The target is the energy transducer TonB from Dysgonomonas.

Target sequence: MKKLHYLLLSLIMLCLTATHLQAQGSDSTGVKKDESFKVEANALDMPVFMGGYEGLMNFLQQNLGYPQDALKQGIEGRIAVQFTVSKDGSIKDINVIRSLFPSCDAEAVRVVSIMPKWVPGKLKGKPVDAIYTLPLSFKLPKPSSVTY

Starting nanobody, numbered sequentially along its chain: QVQLVESGGGLVQAGGSLRLACIASGRTLNGYVMAWFRQAPGKEREFVAAIYWNANLTYYGESVKGRFTISRDNAKNTVYLQMNRLKPEDTAVYFCAAWRPERGSIFTPNPDTFWGQGTQVTVSS

The two are predicted to dock like this:
């Protein structure tokens, strides 16, 4: 059931500011509730970049470059890079699973391939190999405005 | 310091196959691109194929796409070039190269690129 994890990760990256409280009444007559969606969230701890999500974003900001040919051709969009974080924290088996442009794909792979060791995923407290999917974006810079 | 040693070159008839190997030593190759280039007499060096050491991403020159396959064996620190359906135009010295790509520019070797000494491939008619 990896599709739900990818969707959750994607939503987290996009939705940081919304707080929503919904007080809806409980259903006291719903004795036969379907518990099939109870997620075993503690069965697998996903790999974590050193410094967590903020550390990952800072690393990408500092290391991801815009390829010149892509910049000149006005190429922008998203890439998804999938890789295995080994139980020792090293990265292997890097794949571009959503492509944008040859040089952008290569740059995305370069950035992943130079990452420091991750905190490995764990199953019941034991380190395991785990697959991580990293979305990356190339967006053309906007002209800056300067106040006089 | 990375040292690269090529092997597997030789004389082959047109339509034949050869497999080149490039053994790397000296340091870990994490973050490196490994590549094959070739140079025929009187011509500029030509890109043939490249692979990331830690990724399943490969690139090929147009003249070899569909005939050549680059692969790697990380346990042996080795990169291979399988050359099929060879043509006389493939005759050249084949060089292995390794470099750490620069931010935003990964298809061009840089001044810190390590090169092997080259291996001759000759394809007869």
């Amino acid at each position: 059931m990896k599709k739900l994890h990818y969707l959750l990760l994607s939503l987290i990256m996009l939705c940081l500011t919304a707080t929503h409280l919904q007080a809806q009444g409980s259903d006291s007559t719903g004795v036969k509730k379907d518990e099939s969606f109870k997620v075993e969230a503690n069965a697998l701890d996903m790999p974590v970049f050193m410094g967590g999500y903020e550390g990952l974003m800072n690393f990408l900001q500092q290391n991801l470059g815009y390829p010149q040919d892509a910049l000149k051709q006005g190429i922008e969009g998203r890439i998804a890079v999938q890789f295995t974080v080994s139980k020792d924290g090293s990265i292997k088996d890097i794949n571009v699973i959503r492509s944008l442009f040859p040089s952008c794909d290569a740059e995305a792979v370069r950035v992943v391939s130079i990452m420091p060791k991750w905190v490995p995923g764990k199953l019941k407290g034991k380190p395991v190999d785990a697959i991580y999917t990293l979305p990356l974006s190339f967006k053309l810079p906007k002209p800056s405005s300067v106040t006089y | 310091q990375v040292q690269l040693v090529e092997s597997g070159g030789g004389l082959v008839q047109a339509g034949g196959s050869l497999r080149l190997a490039c053994i790397a030593s000296g340091r870990t190759l994490n973050g490196y691109v490994m590549a094959w280039f070739r140079q025929a007499p009187g011509k500029e060096r030509e890109f043939v194929a490249a692979i990331y050491w830690n990724a399943n991403l490969t690139y090929y020159g147009e003249s070899v796409k569909g005939r050549f396959t680059i692969s790697r064996d990380n346990a042996k620190n080795t990169v291979y070039l399988q050359m099929n359906r060879l043509k006389p135009e493939d005759t050249a010295v084949y060089f292995c190269a390794a470099w750490r790509p620069e931010r935003g520019s990964i298809f061009t070797p840089n001044p810190d690129t390590f090169w092997g000494q080259g291996t001759q491939v000759t394809v007869s008619s």

All structures and outcomes here are computed rather than measured, and real binding may differ.

The first variant, Y52F+E102R+F107G, is predicted to improve binding and becomes the working design. In CDR2, F52 gives up the tyrosine's hydrogen bond to the backbone of target A106 but still rests against target A106, V109 and R110, suggesting that the hydroxyl is dispensable. In CDR3, position 102 only grazes the target before and after, while G107 loses the phenylalanine's contacts with target P102, S103 and A106. These contacts do not explain the gain.

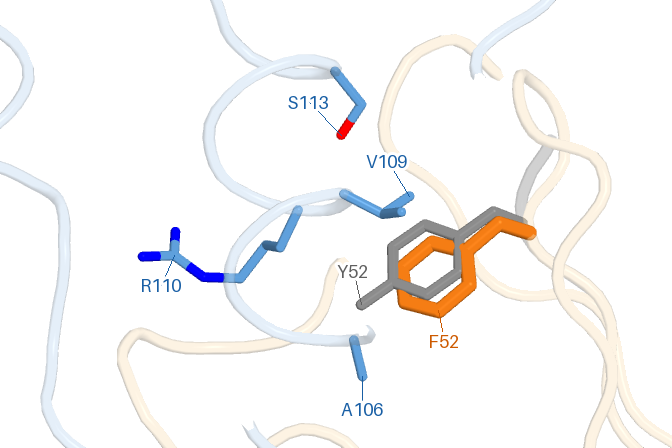
Y52F beside target A106, V109 and R110, with the old side chain gray, the new one orange and target residues blue. Dashes in these pictures mark polar contacts in a single prediction; the text follows the consensus of the predictions, so the two can differ.

G31L+F52Y+N54Y is computed to be strongly unfavorable. In the working design, G31 brushes target S113 and N54 forms a backbone hydrogen bond with target I94. The variant cannot be placed reliably. Since Y52 is tolerated in the starting design, the added bulk at 31 or 54 is the likelier cause.

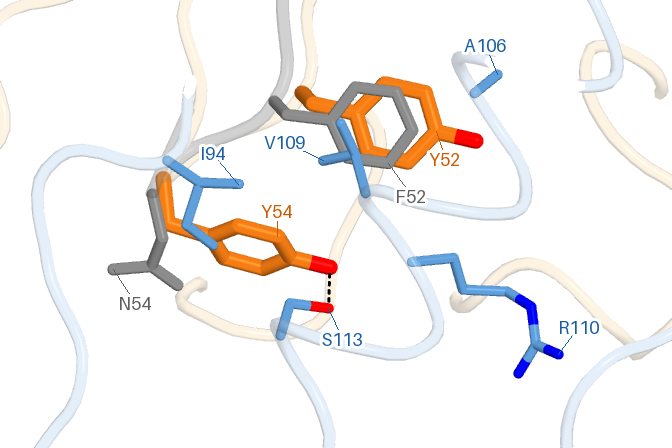
N54Y and F52Y with target I94, A106, V109, R110 and S113.

A55W+Y59F is predicted to impair binding severely, and no dependable complex emerges. The small A55 normally sits against target I94 and V109, while Y59 hydrogen bonds to the backbone of target P102 and A106. Tryptophan may crowd the first site, and phenylalanine lacks the hydroxyl used at the second.

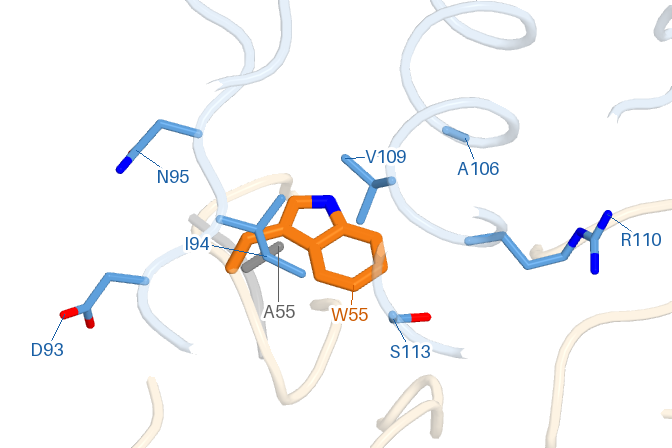
A55W laid onto the earlier pose, near target I94, N95 and V109.

For R100H+R103P, the computed effect is highly unfavorable. Position 100 skims target I114 either way. R103 lies along target N63, L64, G65 and R110 and hydrogen bonds to the L64 backbone, whereas proline keeps only the R110 contact. The binder's G104 also loses its backbone hydrogen bond to target E107, perhaps because proline constrains the loop.

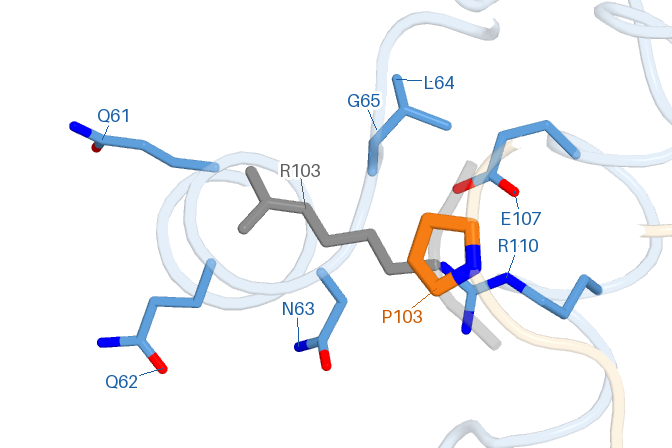
R103P with target N63, L64, G65, E107 and R110.

L57F+S105T is predicted to impair binding. F57 keeps the leucine's contacts with target D105, A106 and V109 and adds V96, while binder position 105 stays at the fringe of target E107. Nearby, however, F52 parts from target A106, A55 parts from target V109, and Y59 loses its hydrogen bond to target P102. The larger ring may displace its neighbors in this setting, although neither replacement is tested alone.

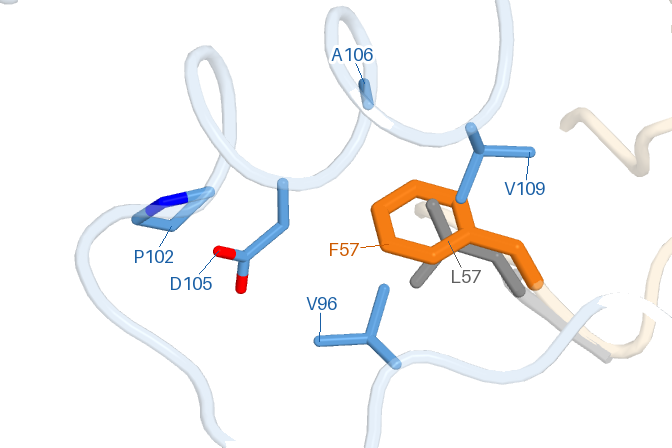
L57F among target V96, P102, D105, A106 and V109.

Two tyrosines in CDR3, G104Y+I106Y, are computed to be unfavorable. Y104 reaches target G65, Y66 and P67 but lacks the glycine's backbone hydrogen bond to target E107. Where I106 covers target A106, E107 and R110, Y106 meets target S103 and A106. F52 also loses target R110, and R103 no longer leans on target L64. The new aromatic contacts seem not to make up for reduced coverage of the target helix.

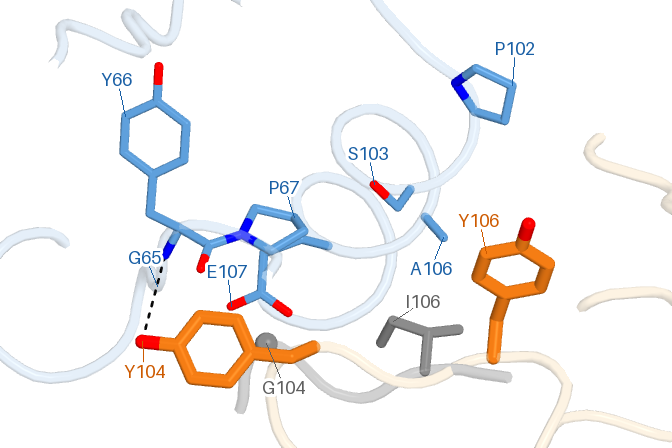
G104Y and I106Y with target G65, Y66, P67, S103, A106 and E107.

N54G+Y59G is predicted to impair binding greatly. G54 retains the bond to target I94, which needs only backbone atoms. G59 loses the tyrosine's packing and hydrogen bonds with target P102 and A106, and A55 slips off target V109. The visible losses point toward position 59, though two glycines may also make CDR2 too flexible.

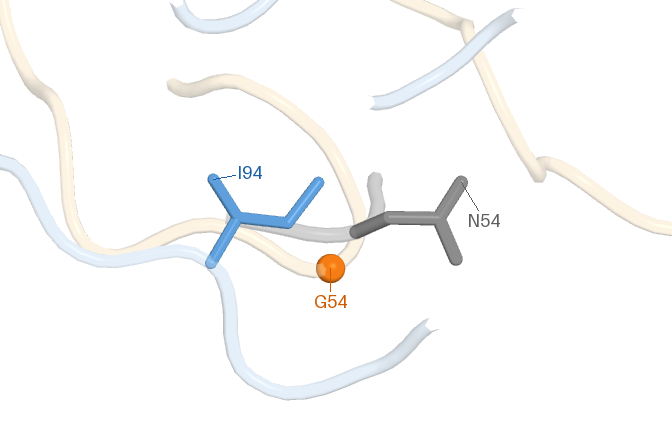
N54G next to target I94.

The pair F52L+Y59W is computed to be very unfavorable. Of the phenylalanine's target partners, A106, V109 and R110, L52 retains only V109. W59, despite its size, makes no lasting contact in place of the tyrosine's. A55 also loses target V109 and L57 loses target D105, suggesting that shape matters here as well as hydrophobicity.

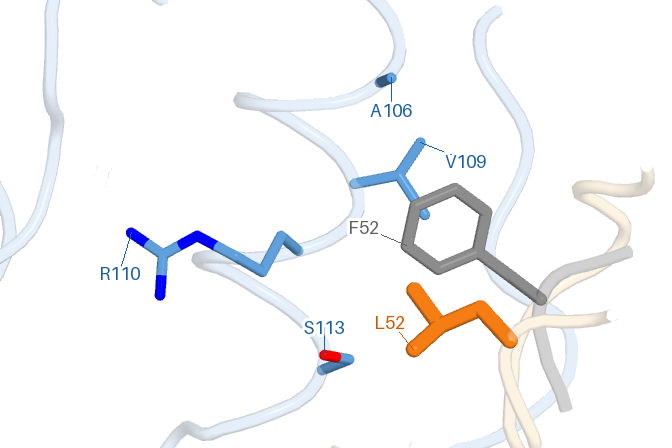
F52L with target A106, V109, R110 and S113.

N56I+G104K+S105D is predicted to impair binding sharply and leaves the nanobody's placement uncertain. In the working design, N56 pairs with the backbone of target I94 and hydrogen bonds to target N95, and isoleucine has no polar side chain to offer there. G104 bonds to target E107 with S105 close by, so aspartate could also bring two negative charges together.

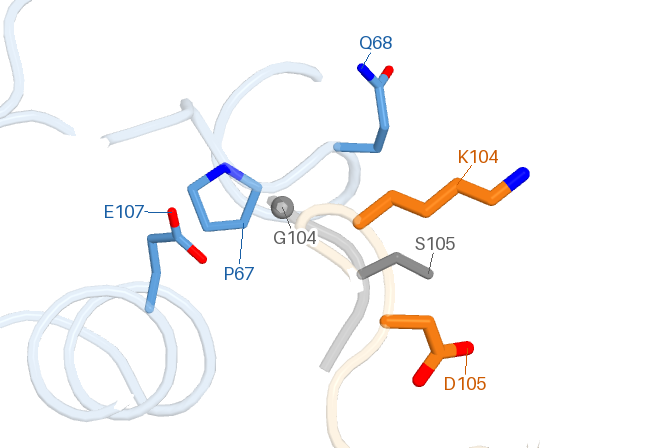
G104K and S105D near target P67, Q68 and E107.

With F52R+N56L, the computed result is again strongly unfavorable, with no trustworthy arrangement to inspect. A flexible, charged side chain replaces the ring lying on target A106, V109 and the positively charged R110, while leucine removes the amide beside target N95. Either mismatch could be responsible.

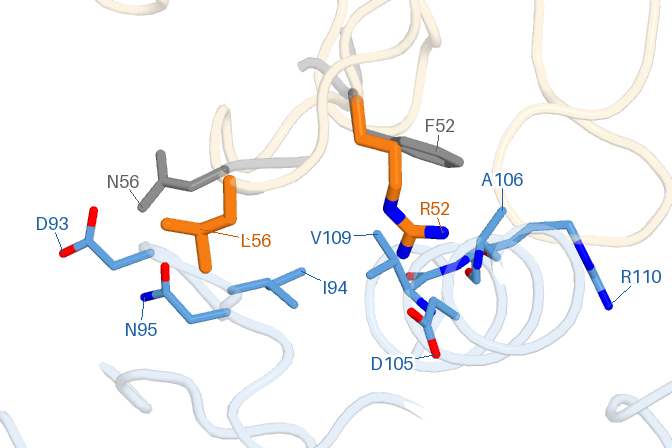
N56L and F52R laid onto the earlier pose, with target I94, N95, A106, V109 and R110.

A55F+L57R+G104P is predicted to impair binding severely, and the nanobody docks differently. Position 55 leaves target I94 and V109 for L44, M46, G121, V128 and A130. Position 57 moves from the target helix to target L123. P104, lacking a backbone NH to donate to target E107, has no stable partner. The new contacts probably reflect a poor fit at the original site.

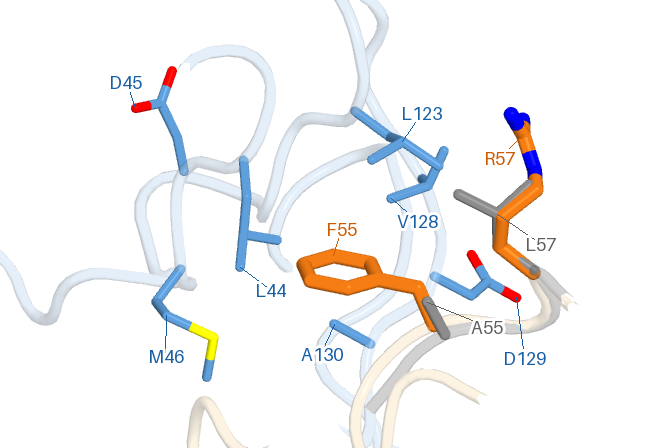
A55F and L57R, with the old binder laid onto the new pose, near target L44, M46, L123, V128 and A130.

L57V+I106T is computed to be highly unfavorable, and its bound geometry is unresolved. In the working design, L57 covers target D105, A106 and V109, and I106 covers target A106, E107 and R110. Shortening both side chains and making one polar plausibly weakens the grip of both loops on this helix.

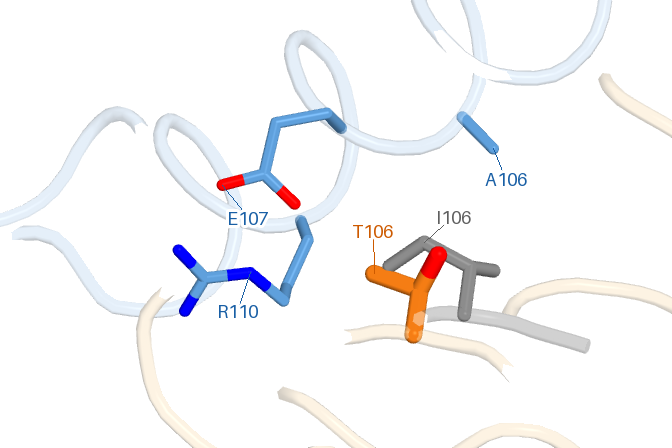
I106T laid onto the earlier pose, beside target A106, E107 and R110.

N54I+L57F is predicted to improve binding and is carried forward. I54 keeps the backbone bond to target I94, adds one to target D93, and settles its branched side chain against target I94 and S113. F57 again reaches target V96. G31 gains a backbone bond to target S113, while A55 loses target V109 and Y59 stops packing against target P102. Because L57F is computed to be unfavorable alongside S105T, the benefit probably comes from I54 or from the combination.

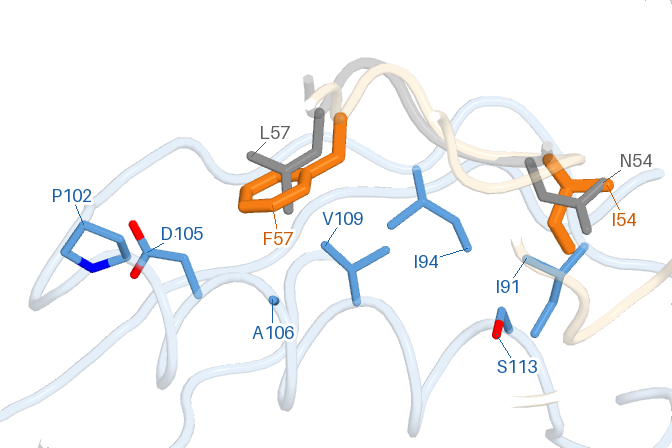
L57F and N54I with target I91, I94, D105, A106, V109 and S113.

R103S+G107F is computed to be favorable, and both replacements join the working design. S103 trades the arginine's contacts with target N63, L64 and G65 for a hydrogen bond to target E107, and the restored F107 rests on target A106. The bonds from G31 to target S113 and from G104 to target E107 disappear, as does the contact of F57 with target V96. Unlike proline earlier, serine gives target E107 a substitute partner, which may be why the arginine can be spared.

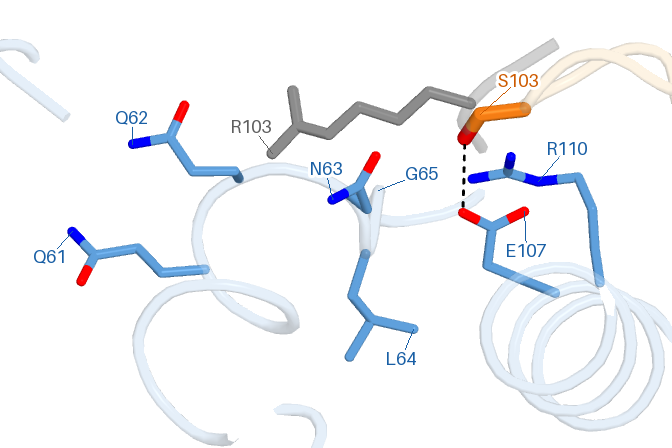
R103S with target N63, L64, G65, E107 and R110.

S103F+I106L+F107P is predicted to impair binding greatly. F103 touches target G65, Y66, P67 and E107 but forfeits the serine's hydrogen bond. L106 only brushes target A106, losing the isoleucine's hold on target E107 and R110, and P107 disengages. F57 and Y59 regain contact with target V96 and A106, respectively, apparently too little to offset the losses in CDR3.

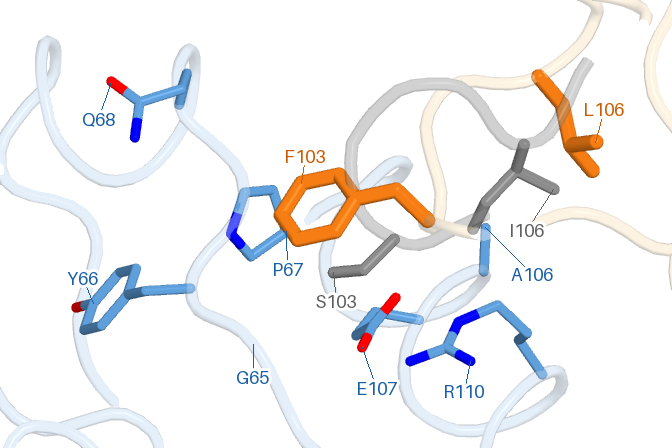
S103F and I106L with target G65, Y66, P67, A106, E107 and R110.

The computed effect of N56D+F57L+S103I is very unfavorable, with no reliable docking. Isoleucine cannot reproduce the serine's hydroxyl bond to target E107, and aspartate puts a negative charge in place of the amide beside target N95. Since L57 serves in earlier working designs, these two are the stronger suspects.

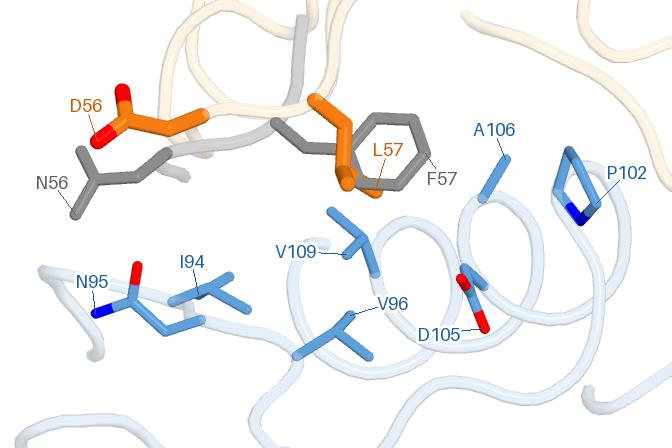
F57L and N56D with target I94, N95, V96, D105, A106 and V109.

N56W+R102Y is predicted to impair binding sharply, leaving the complex ill defined. R102 only skims target R110, whereas N56 hydrogen bonds to target I94 and N95. A bulky indole at that strand is the more plausible problem, though the tyrosine may contribute.

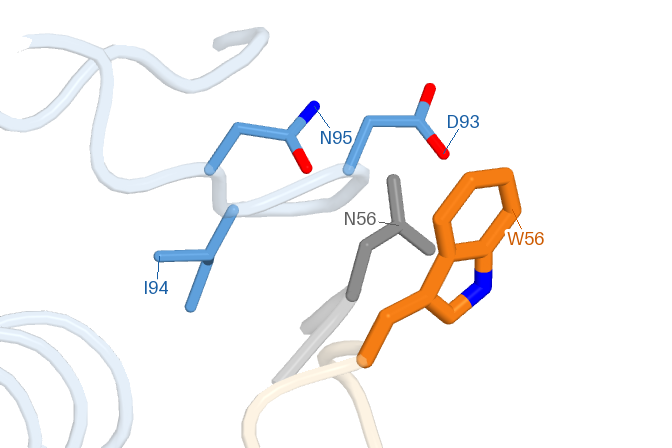
N56W beside target D93, I94 and N95.

N56R+P101L is computed to be strongly unfavorable, and it too yields no credible placement. Arginine can donate hydrogen bonds but may be too long to mimic asparagine at target N95. Leucine meanwhile replaces a proline that rests on target R110 and may help shape CDR3.

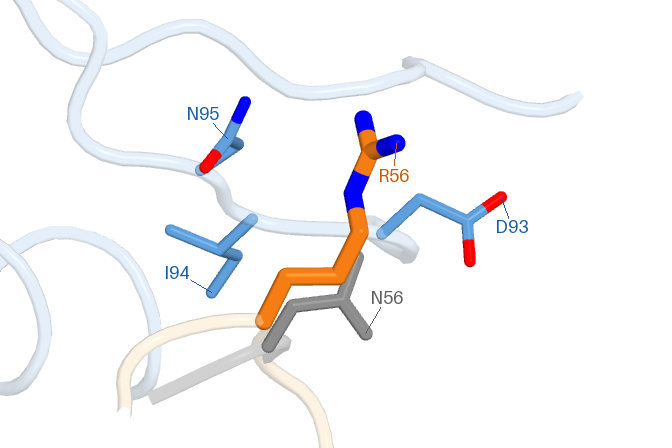
N56R beside target D93, I94 and N95.

The best design carries Y52F+N54I+L57F+E102R+R103S, with position 107 back to its original phenylalanine. It is predicted to bind far better than the starting nanobody, and its interface is modeled with confidence.

Final sequence: QVQLVESGGGLVQAGGSLRLACIASGRTLNGYVMAWFRQAPGKEREFVAAIFWIANFTYYGESVKGRFTISRDNAKNTVYLQMNRLKPEDTAVYFCAAWRPRSGSIFTPNPDTFWGQGTQVTVSS

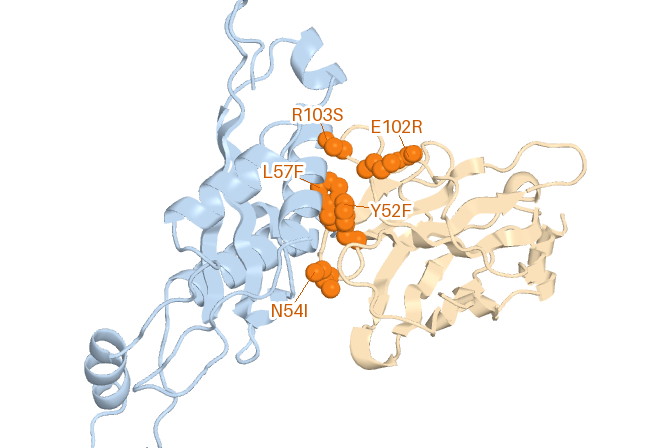
The final complex, with the target pale blue, the binder pale orange and side chains that differ from the start as orange spheres.

The predictions favor a binder that holds both the target backbone around D93 to N95 and the helix face formed by target A106, V109 and R110. At the first site, I54 combines backbone pairing with packing against target I91, I94 and S113, a small A55 fits against target I94, and N56 bonds to target I94 and N95. Framework R72 adds a salt bridge to target D93. On the helix, the favored binder residues are aromatic F52 and F57, the latter when paired with I54, along with P101 and branched, hydrophobic I106. F107 adds contact with target A106, and a small polar S103 supplies a hydrogen bond to target E107.

The predictions argue against bulky rings at binder position 55, replacing N56, G104 or I106, and removing the ring at 52. They also favor keeping Y59, although it is not among the final design's steady contacts. Because every variant combines replacements, these preferences are inferences, and a side chain's value can depend on its neighbors.